# A nanobody against a Devosia head-tail adaptor protein

Let's begin with the surface the binder covered. Our target was a head-tail adaptor protein from an unclassified Devosia, possibly just one domain of it. On one side stood a helix with exposed aromatic and other nonpolar side chains, and beside it lay a patch of strands and loops.

Here is the target: MRAGSLDRTIEITRTTTAPNPEEPWVPGEPTTSTIATVRAQLMQQSTEEFMRTFGESQEIAVAFRIRYRDDVVLTDQIVYAGTTYDLLEIKEIGRRIGLELRAKAVS

And here is the starting nanobody: QVQLQESGGGLVQPGGSLRLSCAASGSTFGLDIMGWYRQAPGKQRELVAAIITSGRTMYADSVKGRFTISRDNAKNTVYLQMNSLKPEDTAVYYCTALRLSDAHFYWGQGTQVTVSS

In silico complex, binder last:
């Protein structure tokens, strides 16, 4: 993974819900925080390749590559160019070289 | 910037039909995918249908055979013909467009579709 190909910036965010301290049987308000702001490559694909991927997942998805990290989970989100994405798949590239994050737009 | 403007929503009886339109304006070069999402109250926004520049289409399983998406590339306009409407189709319908080269999603303001007897 070449550093120059990481020409975009994305935020990885996480939403957590702590128990309400006064009423622990009631979930508290969700809170969203940025766990990382990282450089990313936007993976290019043809419209034909996009259509094939849709057939597999029934989602309109895009993919980013970032340098490896071990703390990203499928319930995290990506924020990029004003759009929030849910993660669909996290794929390791090489041996701890990078991650490919496939994601669908949700807002 | 791309602005998306929906029209054609409304109230219709079960089994009825509606046609939604969405016109894109502004920097409309490279809008590879145009389409529709919907969001019912208390639910997550979900894909309904999408169409690429070549005319190939994608549909959610729940609408296949009932909805037809089309686009007029010269007018930068996408249409959704909705037939055999069910109460479960009640939602705000959002026009979308995606530029694959930069993964830039654009969203309209939404138009309400209500299917009720």
């Amino acid at each position: 993974m070449r550093a120059g190909s990481l020409d975009r910036t994305i935020e990885i965010t996480r939403t957590t819900t702590a128990p309400n301290p006064e009423e622990p049987w009631v979930p508290g308000e969700p809170t969203t925080s940025t766990i990382a702001t990282v450089r990313a490559q936007l993976m290019q694909q043809s419209t034909e390749e996009f259509m094939r991927t849709f057939g597999e997942s029934q989602e309109i998805a895009v993919a980013f590559r970032i340098r490896y990290r071990d703390d990203v989970v499928l319930t995290d989100q990506i924020v990029y160019a004003g759009t929030t994405y849910d993660l669909l798949e996290i794929k390791e590239i090489g041996r701890r070289i990078g991650l490919e994050l496939r994601a669908k737009a949700v807002s | 910037q791309v602005q998306l403007q929906e029209s054609g929503g409304g109230l219709v009886q079960p089994g009825g039909s509606l046609r939604l339109s969405c016109a894109a304006s502004g920097s409309t070069f490279g809008l590879d995918i145009m389409g529709w999402y919907r969001q019912a109250p208390g639910k997550q926004r979900e894909l309904v249908a999408a169409i690429i520049t070549s005319g190939r289409t994608m549909y959610a399983d729940s609408v296949k055979g009932r909805f037809t998406i089309s686009r007029d590339n010269a007018k930068n306009t996408v249409y959704l013909q909705m037939n055999s409407l069910k109460p479960e189709d009640t939602a705000v319908y959002y026009c979308t467009a995606l530029r694959l080269s930069d993964a830039h999603f654009y969203w309209g303001q939404g138009t309400q579709v209500t299917v009720s007897s």

Every structure and binding outcome here was predicted by computer, and none was measured in an assay. Numbering runs sequentially along each chain, without an antibody scheme. In each round a script made substitutions in the binder, starting from the best design so far, which I'll call the template.

## The helix and the neighboring strands

Round one combined D32Y and D102E. The binder's D32, in CDR1, had rested on target T47, and its D102, in CDR3, had made a backbone hydrogen bond to target Y80. Honestly, in the prediction this mutant looked like a big step backward. No reliable pose emerged, so I can't say which larger side chain was the trouble.

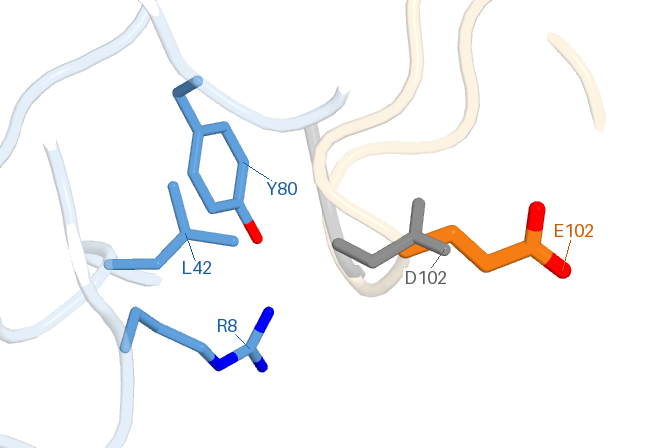
D102E near target R8, L42 and Y80, laid onto the earlier pose, with the old side chain gray, the new one orange and the target's residues blue. Each close-up shows one of several predicted models, with close polar atoms joined by dashes; the text follows the consensus of the predictions, so the two can differ.

Next came R56S and A103Y. R56, in CDR2, had formed a salt bridge with target E48 and leaned on M51. A103, in CDR3, had touched target L42 and V62, with a backbone hydrogen bond to Y85. This was likely a far poorer binder than the template, and the model could not place it confidently. Serine cannot make that salt bridge, and tyrosine may have been too bulky.

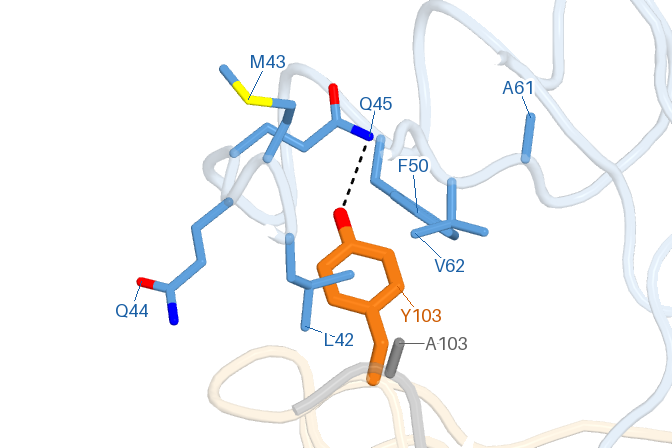
A103Y among target L42, Q45, F50 and V62.

Round three paired I33H in CDR1 with L98I in CDR3. I33 had packed against target F50, while L98 had only grazed target F50 and I60. Relative to the template, the pair seemed to strongly disfavor the predicted complex. The pose was uncertain; perhaps polar histidine was a poor partner for the phenyl ring.

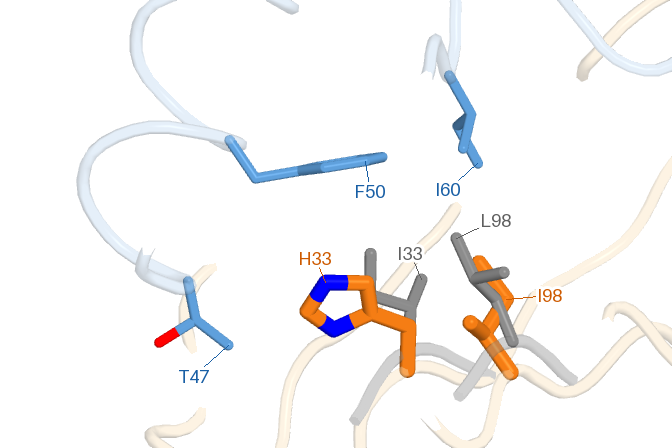
I33H and L98I laid onto the earlier pose, beside target T47, F50 and I60.

Then we had S54D and A103H. The binder's S54, in CDR2, had barely reached target E48, and A103 still sat on target L42 and V62. Together they gave a predicted affinity that was improved, and this became the template. D54 merely brushed target T47. H103 kept alanine's contacts, added target Y80, and hydrogen-bonded to the backbone of M43. I suspect a ring that could both pack and bond suited this spot, though neither substitution was tested alone.

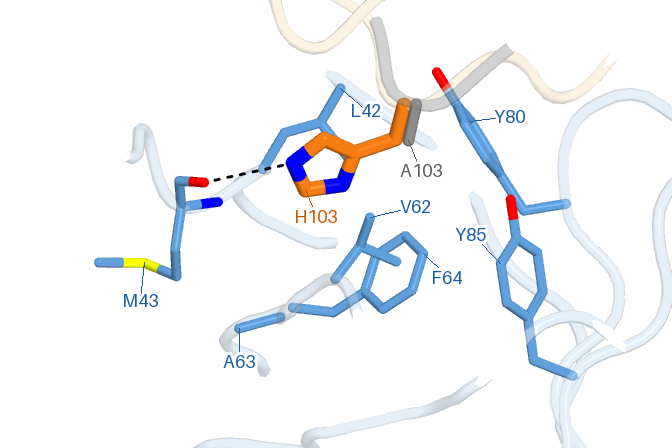
A103H with target L42, M43, V62, Y80 and Y85.

Round five brought I52S and F105L. I52, in CDR2, had lain on target T47 and M51. F105, in CDR3, had covered target I60, T83, Y85 and A105, with a backbone hydrogen bond to T83. With these substitutions, the complex was expected to form much less readily. No trustworthy pose came back. Both trimmed nonpolar surface, so either might have been responsible.

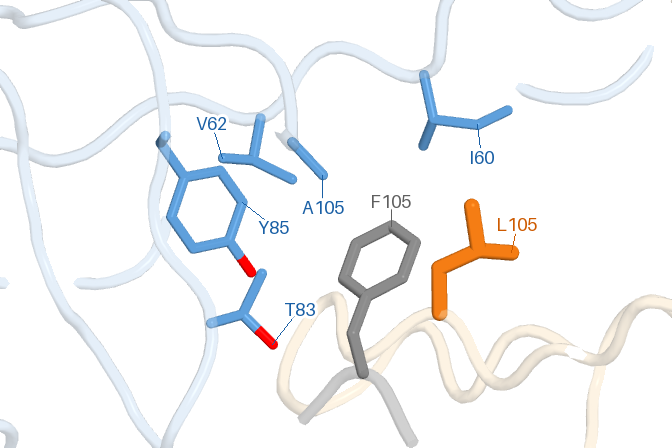
F105L facing target I60, T83, Y85 and A105.

## CDR2 and CDR3 across the nonpolar face

Round six made three substitutions: D32E, M58F and H104I. By now D32 had no steady contact, M58 in CDR2 lay on target M51 and F54, and H104 in CDR3 touched target A81. The computed result for binding was a large gain, and all three were carried forward.

The binder's F58 met target F54 and Q58, I104 stayed on target A81, and E32 just reached target T47. Elsewhere, binder A50 picked up target F54, binder L47 left target I60, and H103 traded its contacts with target M43 and Y80 for packing on Y85. Aromatic packing against target F54 and a greasier partner for A81 are plausible explanations, but the credit belongs to the trio.

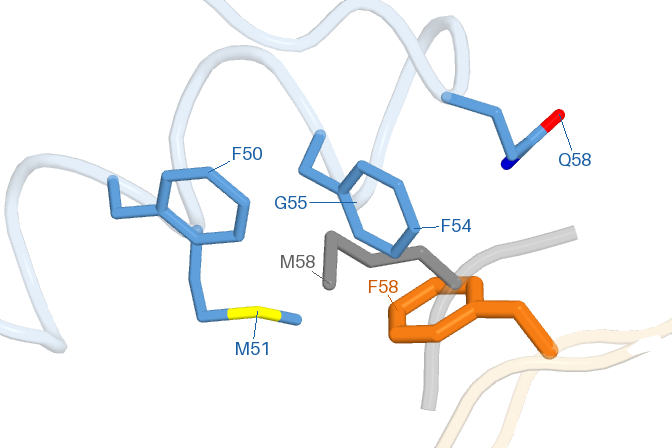
M58F beside target F50, M51, F54, G55 and Q58.

Next were A50L and F105L. The binder's A50, in CDR2, had touched target F54, and F105 had rested on target I60, T83 and A105. Honestly, this looked like an improvement in predicted binding, and it became the template. L50 spanned target F50 and F54, binder I52 gained target F50, and L105 kept only target I60. The longer side chain at 50 probably filled space against the helix. Notice that F105L was tolerated here, which casts suspicion on I52S in round five, although the template had changed.

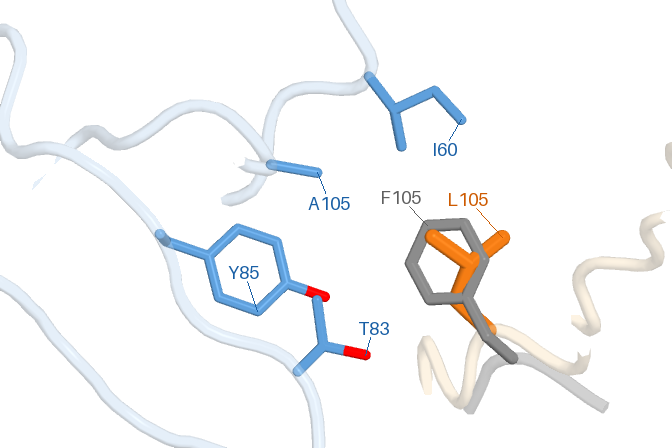
F105L near target I60, T83, Y85 and A105.

Round eight tried I33K and L100Y. Both old residues had packed on target F50, and L100, in CDR3, had also touched T47. The result was likely a much poorer binder than the template, with no dependable pose. A charge beside that ring, or a bulkier neighbor, could have spoiled the fit.

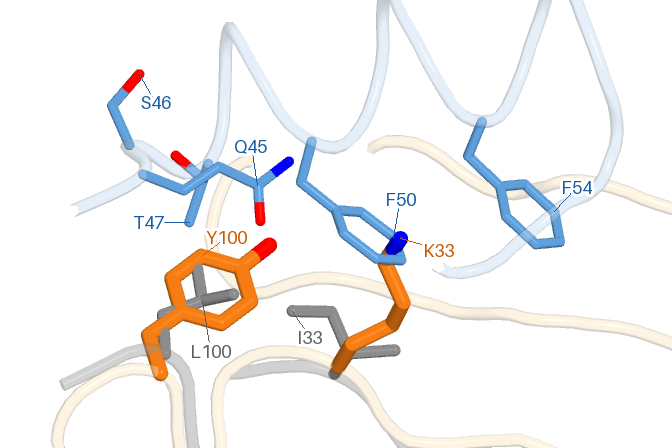
L100Y and I33K laid onto the earlier pose, near target T47, F50 and F54.

Then came S101N and L105D in CDR3. S101 had made a backbone hydrogen bond to target Q44, and L105 had packed on target I60. Relative to the template, these seemed to heavily disfavor complex formation in the model. N101 bonded to target R8 instead, and D105 held no steady contact. Binder L98 lost target F50, and H103 lost target Y85. A short, charged aspartate was presumably ill suited to covering an isoleucine.

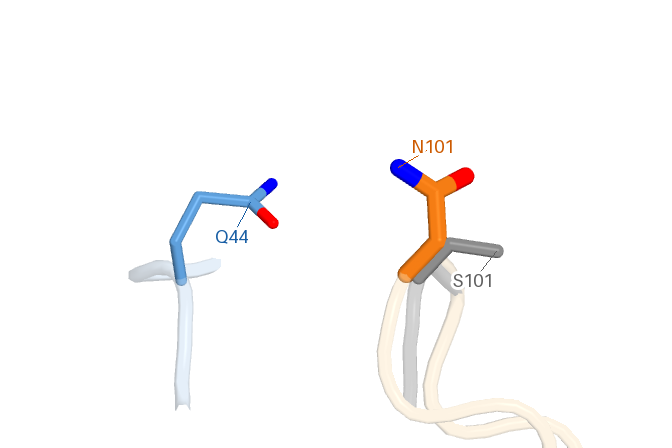
S101N beside target Q44.

Round ten combined R56K and L98E. R56 had paired with target E48 and lain along M51, while L98 now packed on target F50. The predicted affinity was severely compromised, and the pose was unresolved. Lysine kept the positive charge, so I lean toward blaming a glutamate against the phenyl ring, but arginine's shape may also have mattered.

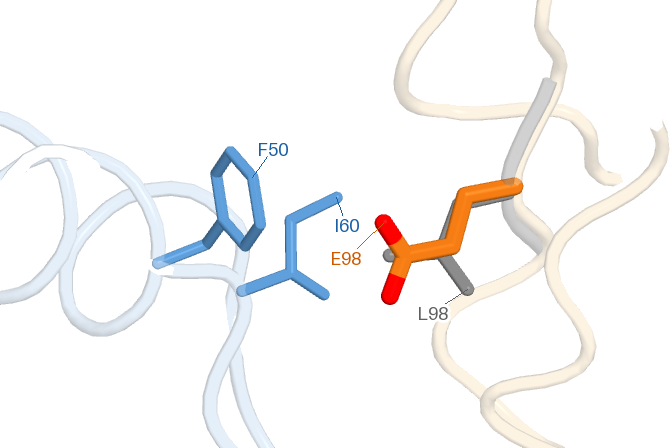
L98E laid onto the earlier pose, next to target F50 and I60.

## The target's aromatic pair and strand patch

Round eleven made L50A, F58A and H103Y. The binder's L50 had bridged target F50 and F54, its F58 had covered target F54, G55 and Q58, and its H103 had sat on target L42, V62 and Y85. So altered, the binder was expected to form its complex far less readily. It moved elsewhere on the target, with A50 on target P27, A58 on target V26, and Y103 packing and hydrogen-bonding around target T17, P19 and P24. I read those new contacts as a sign that the original site had lost its hold.

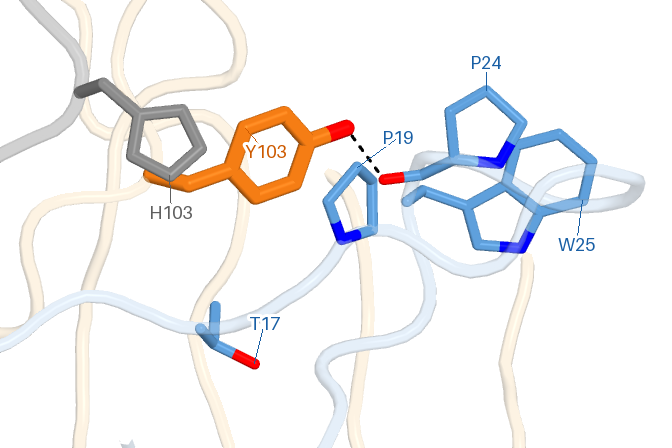
H103Y with target T17, P19, P24 and W25, the earlier binder laid onto the variant's pose.

Next we had I52A, F58N and H103Q. I52 had touched target T47, F50 and M51, with F58 again at the helix's end and H103 on the strands. Predicted binding showed a large loss relative to the template. A52 kept only target M51. N58 touched target F54 and hydrogen-bonded to the backbone of M51, while Q103 touched target L42 and bonded to the backbone of A61. Apparently these bonds, and some fresh contacts elsewhere, could not repay the lost packing.

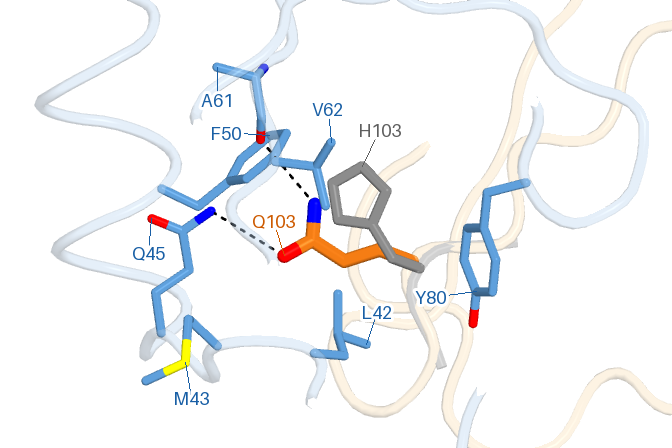
H103Q among target L42, A61, V62 and Y80.

Round thirteen, H103A and I104H, restored two starting residues. H103 had packed on target L42, V62 and Y85, and I104 on target A81. Honestly, the modelled mutant looked like a long step backward. A103 reached only target L42, and binder F58 lost target G55. H104 still touched target A81 and even hydrogen-bonded to its backbone. So this CDR3 pair mattered, probably through packing, though I can't divide the effect between them.

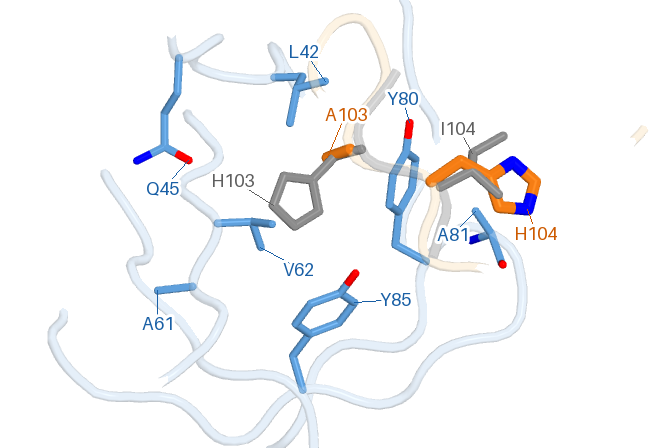
H103A and I104H near target L42, V62, A81 and Y85.

## The salt bridge and the CDR3 backbone

Then came R56Y and D102E. R56 had held the salt bridge to target E48, and D102 the backbone hydrogen bond to target Y80. This was likely a far weaker binder than the template, and it could not be placed with confidence. Tyrosine gave up the charge pairing, but D102E had also appeared in round one, so both remained suspects.

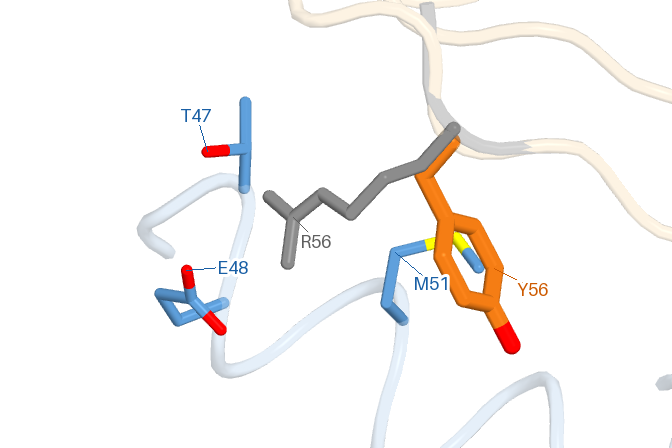
R56Y laid onto the earlier pose, beside target T47, E48 and M51.

Round fifteen made D102P, I104V and L105N, where the old residues had met target Y80, A81 and I60, respectively. Relative to the template, these seemed to sharply disfavor the computed complex, leaving no convincing pose. Proline restricts the backbone and lacks an amide hydrogen, so it may have distorted the loop, while the other two gave up nonpolar surface.

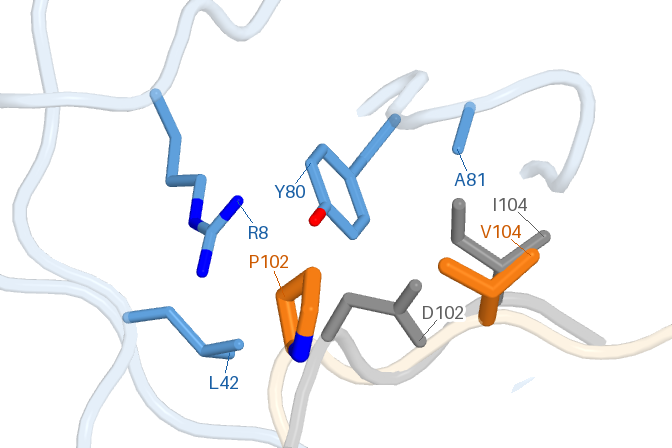
D102P and I104V laid onto the earlier pose, near target R8, L42, Y80 and A81.

## The helix and the loop beyond it

Round sixteen paired I52A with L105F. I52 had spanned target T47, F50 and M51, and L105 had touched target I60. The predicted affinity was compromised, though less drastically. A52 retained only target M51, and binder L50 lost target F50. F105 packed on target I60 and T83. Since phenylalanine had served there in earlier templates, the thinner helix packing seemed the likelier cause.

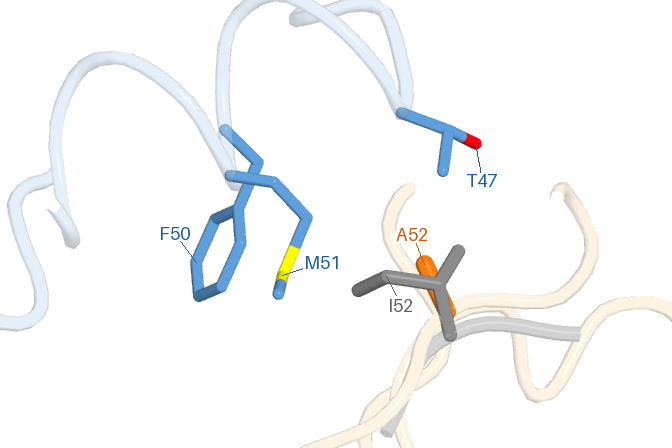
I52A facing target T47, F50 and M51.

Next were L50A and L105R. The binder's L50 had lain on target F50 and F54, and L105 on target I60. With this pair, the complex was expected to form less readily. A50 kept only target F54, binder E32 and I52 lost target T47, and H103 lost target Y85. R105 still packed on target I60, perhaps through its long aliphatic stem, something aspartate could not offer.

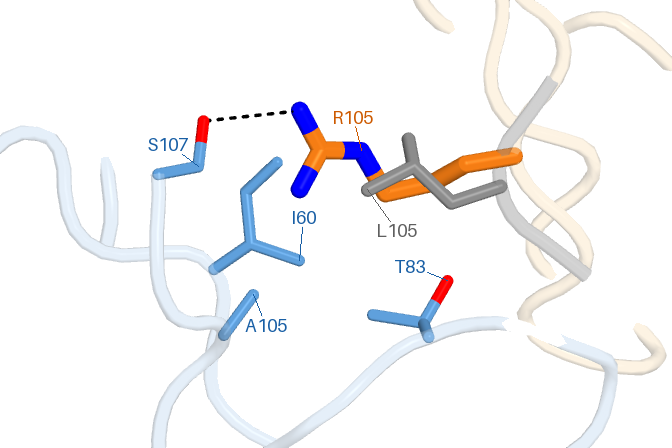
L105R near target I60, T83, A105 and S107.

Round eighteen combined I52A, L100R and H103Y. I52 and L100 had both contacted target T47 and F50, and H103 had rested on the strands. The prediction for binding was a heavy loss, without a credible pose. Less bulk and a new charge against the helix could explain it, as could an oversized ring at 103.

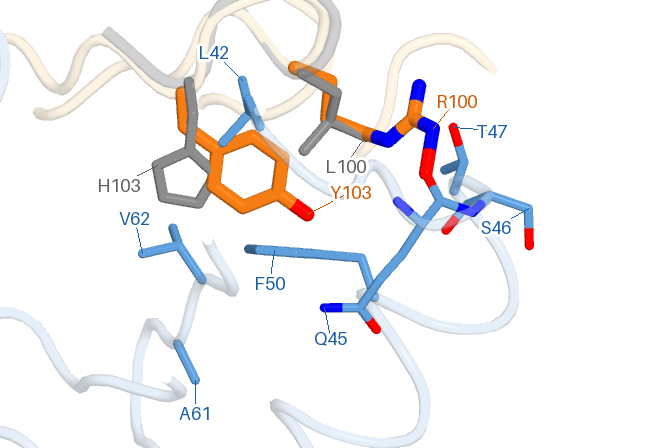
H103Y and L100R among target L42, T47, F50 and V62.

Then we had F58N, L98V and S101R. The binder's F58 had covered target F54, G55 and Q58, its L98 had touched target F50, and its S101 had hydrogen-bonded to target Q44. Honestly, predicted binding looked like a major step backward. N58 kept only target F54, and V98 left target F50, barely reaching I60. R101 made backbone hydrogen bonds to target R8 and Q44, but these apparently could not offset the weaker helix packing.

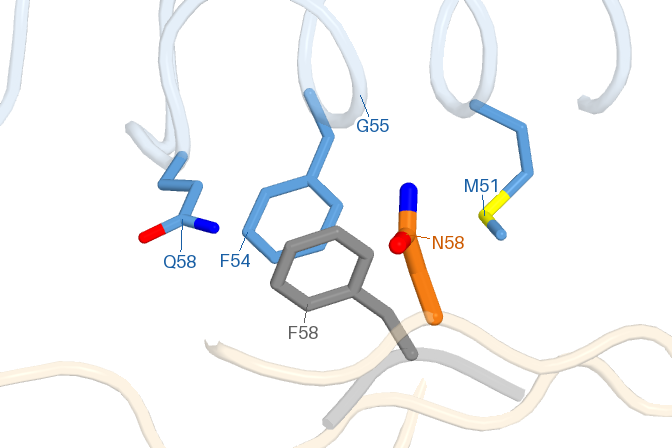
F58N beside target M51, F54, G55 and Q58.

## What this target wants

The best design overall was the template from round seven, carrying D32E, A50L, S54D, M58F, A103H, H104I and F105L. It was predicted to bind far better than the start, with a confidently modelled interface.

Here is its sequence: QVQLQESGGGLVQPGGSLRLSCAASGSTFGLEIMGWYRQAPGKQRELVALIITDGRTFYADSVKGRFTISRDNAKNTVYLQMNSLKPEDTAVYYCTALRLSDHILYWGQGTQVTVSS

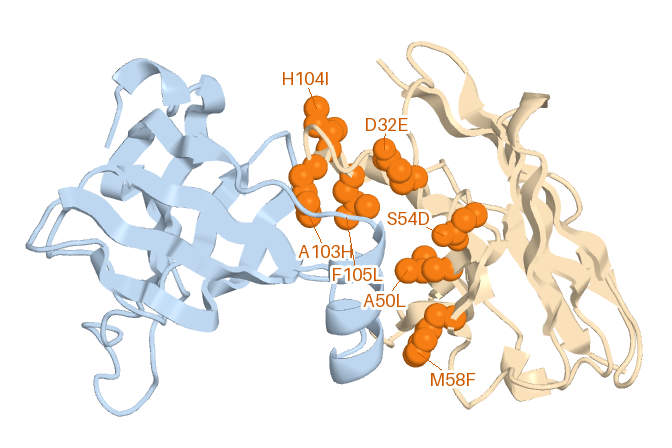
The whole final complex, with the target pale blue, the binder pale orange and the side chains that differ from the start as orange spheres.

Substitutions always came in groups, so my advice for individual positions is inference. Above all, the predictions favored nonpolar cover for the target's helix. Binder I33, L50, I52, L98 and L100 surrounded target F50, while binder L47, L50 and F58 enclosed target F54. At the edge, they favored keeping the binder's arginine 56 opposite target E48.

In CDR3, they favored histidine at 103 over target L42, V62 and Y85, isoleucine at 104 on target A81, and leucine or phenylalanine at 105 on target I60. Binder S101 and D102, with their backbone hydrogen bonds to target Q44 and Y80, were best left alone.

What the predictions disfavored were designs with smaller side chains against the helix, charges beside target F50, tyrosine at binder position 103, or short polar residues at 105. Extra hydrogen bonds did not rescue designs that gave up the packing.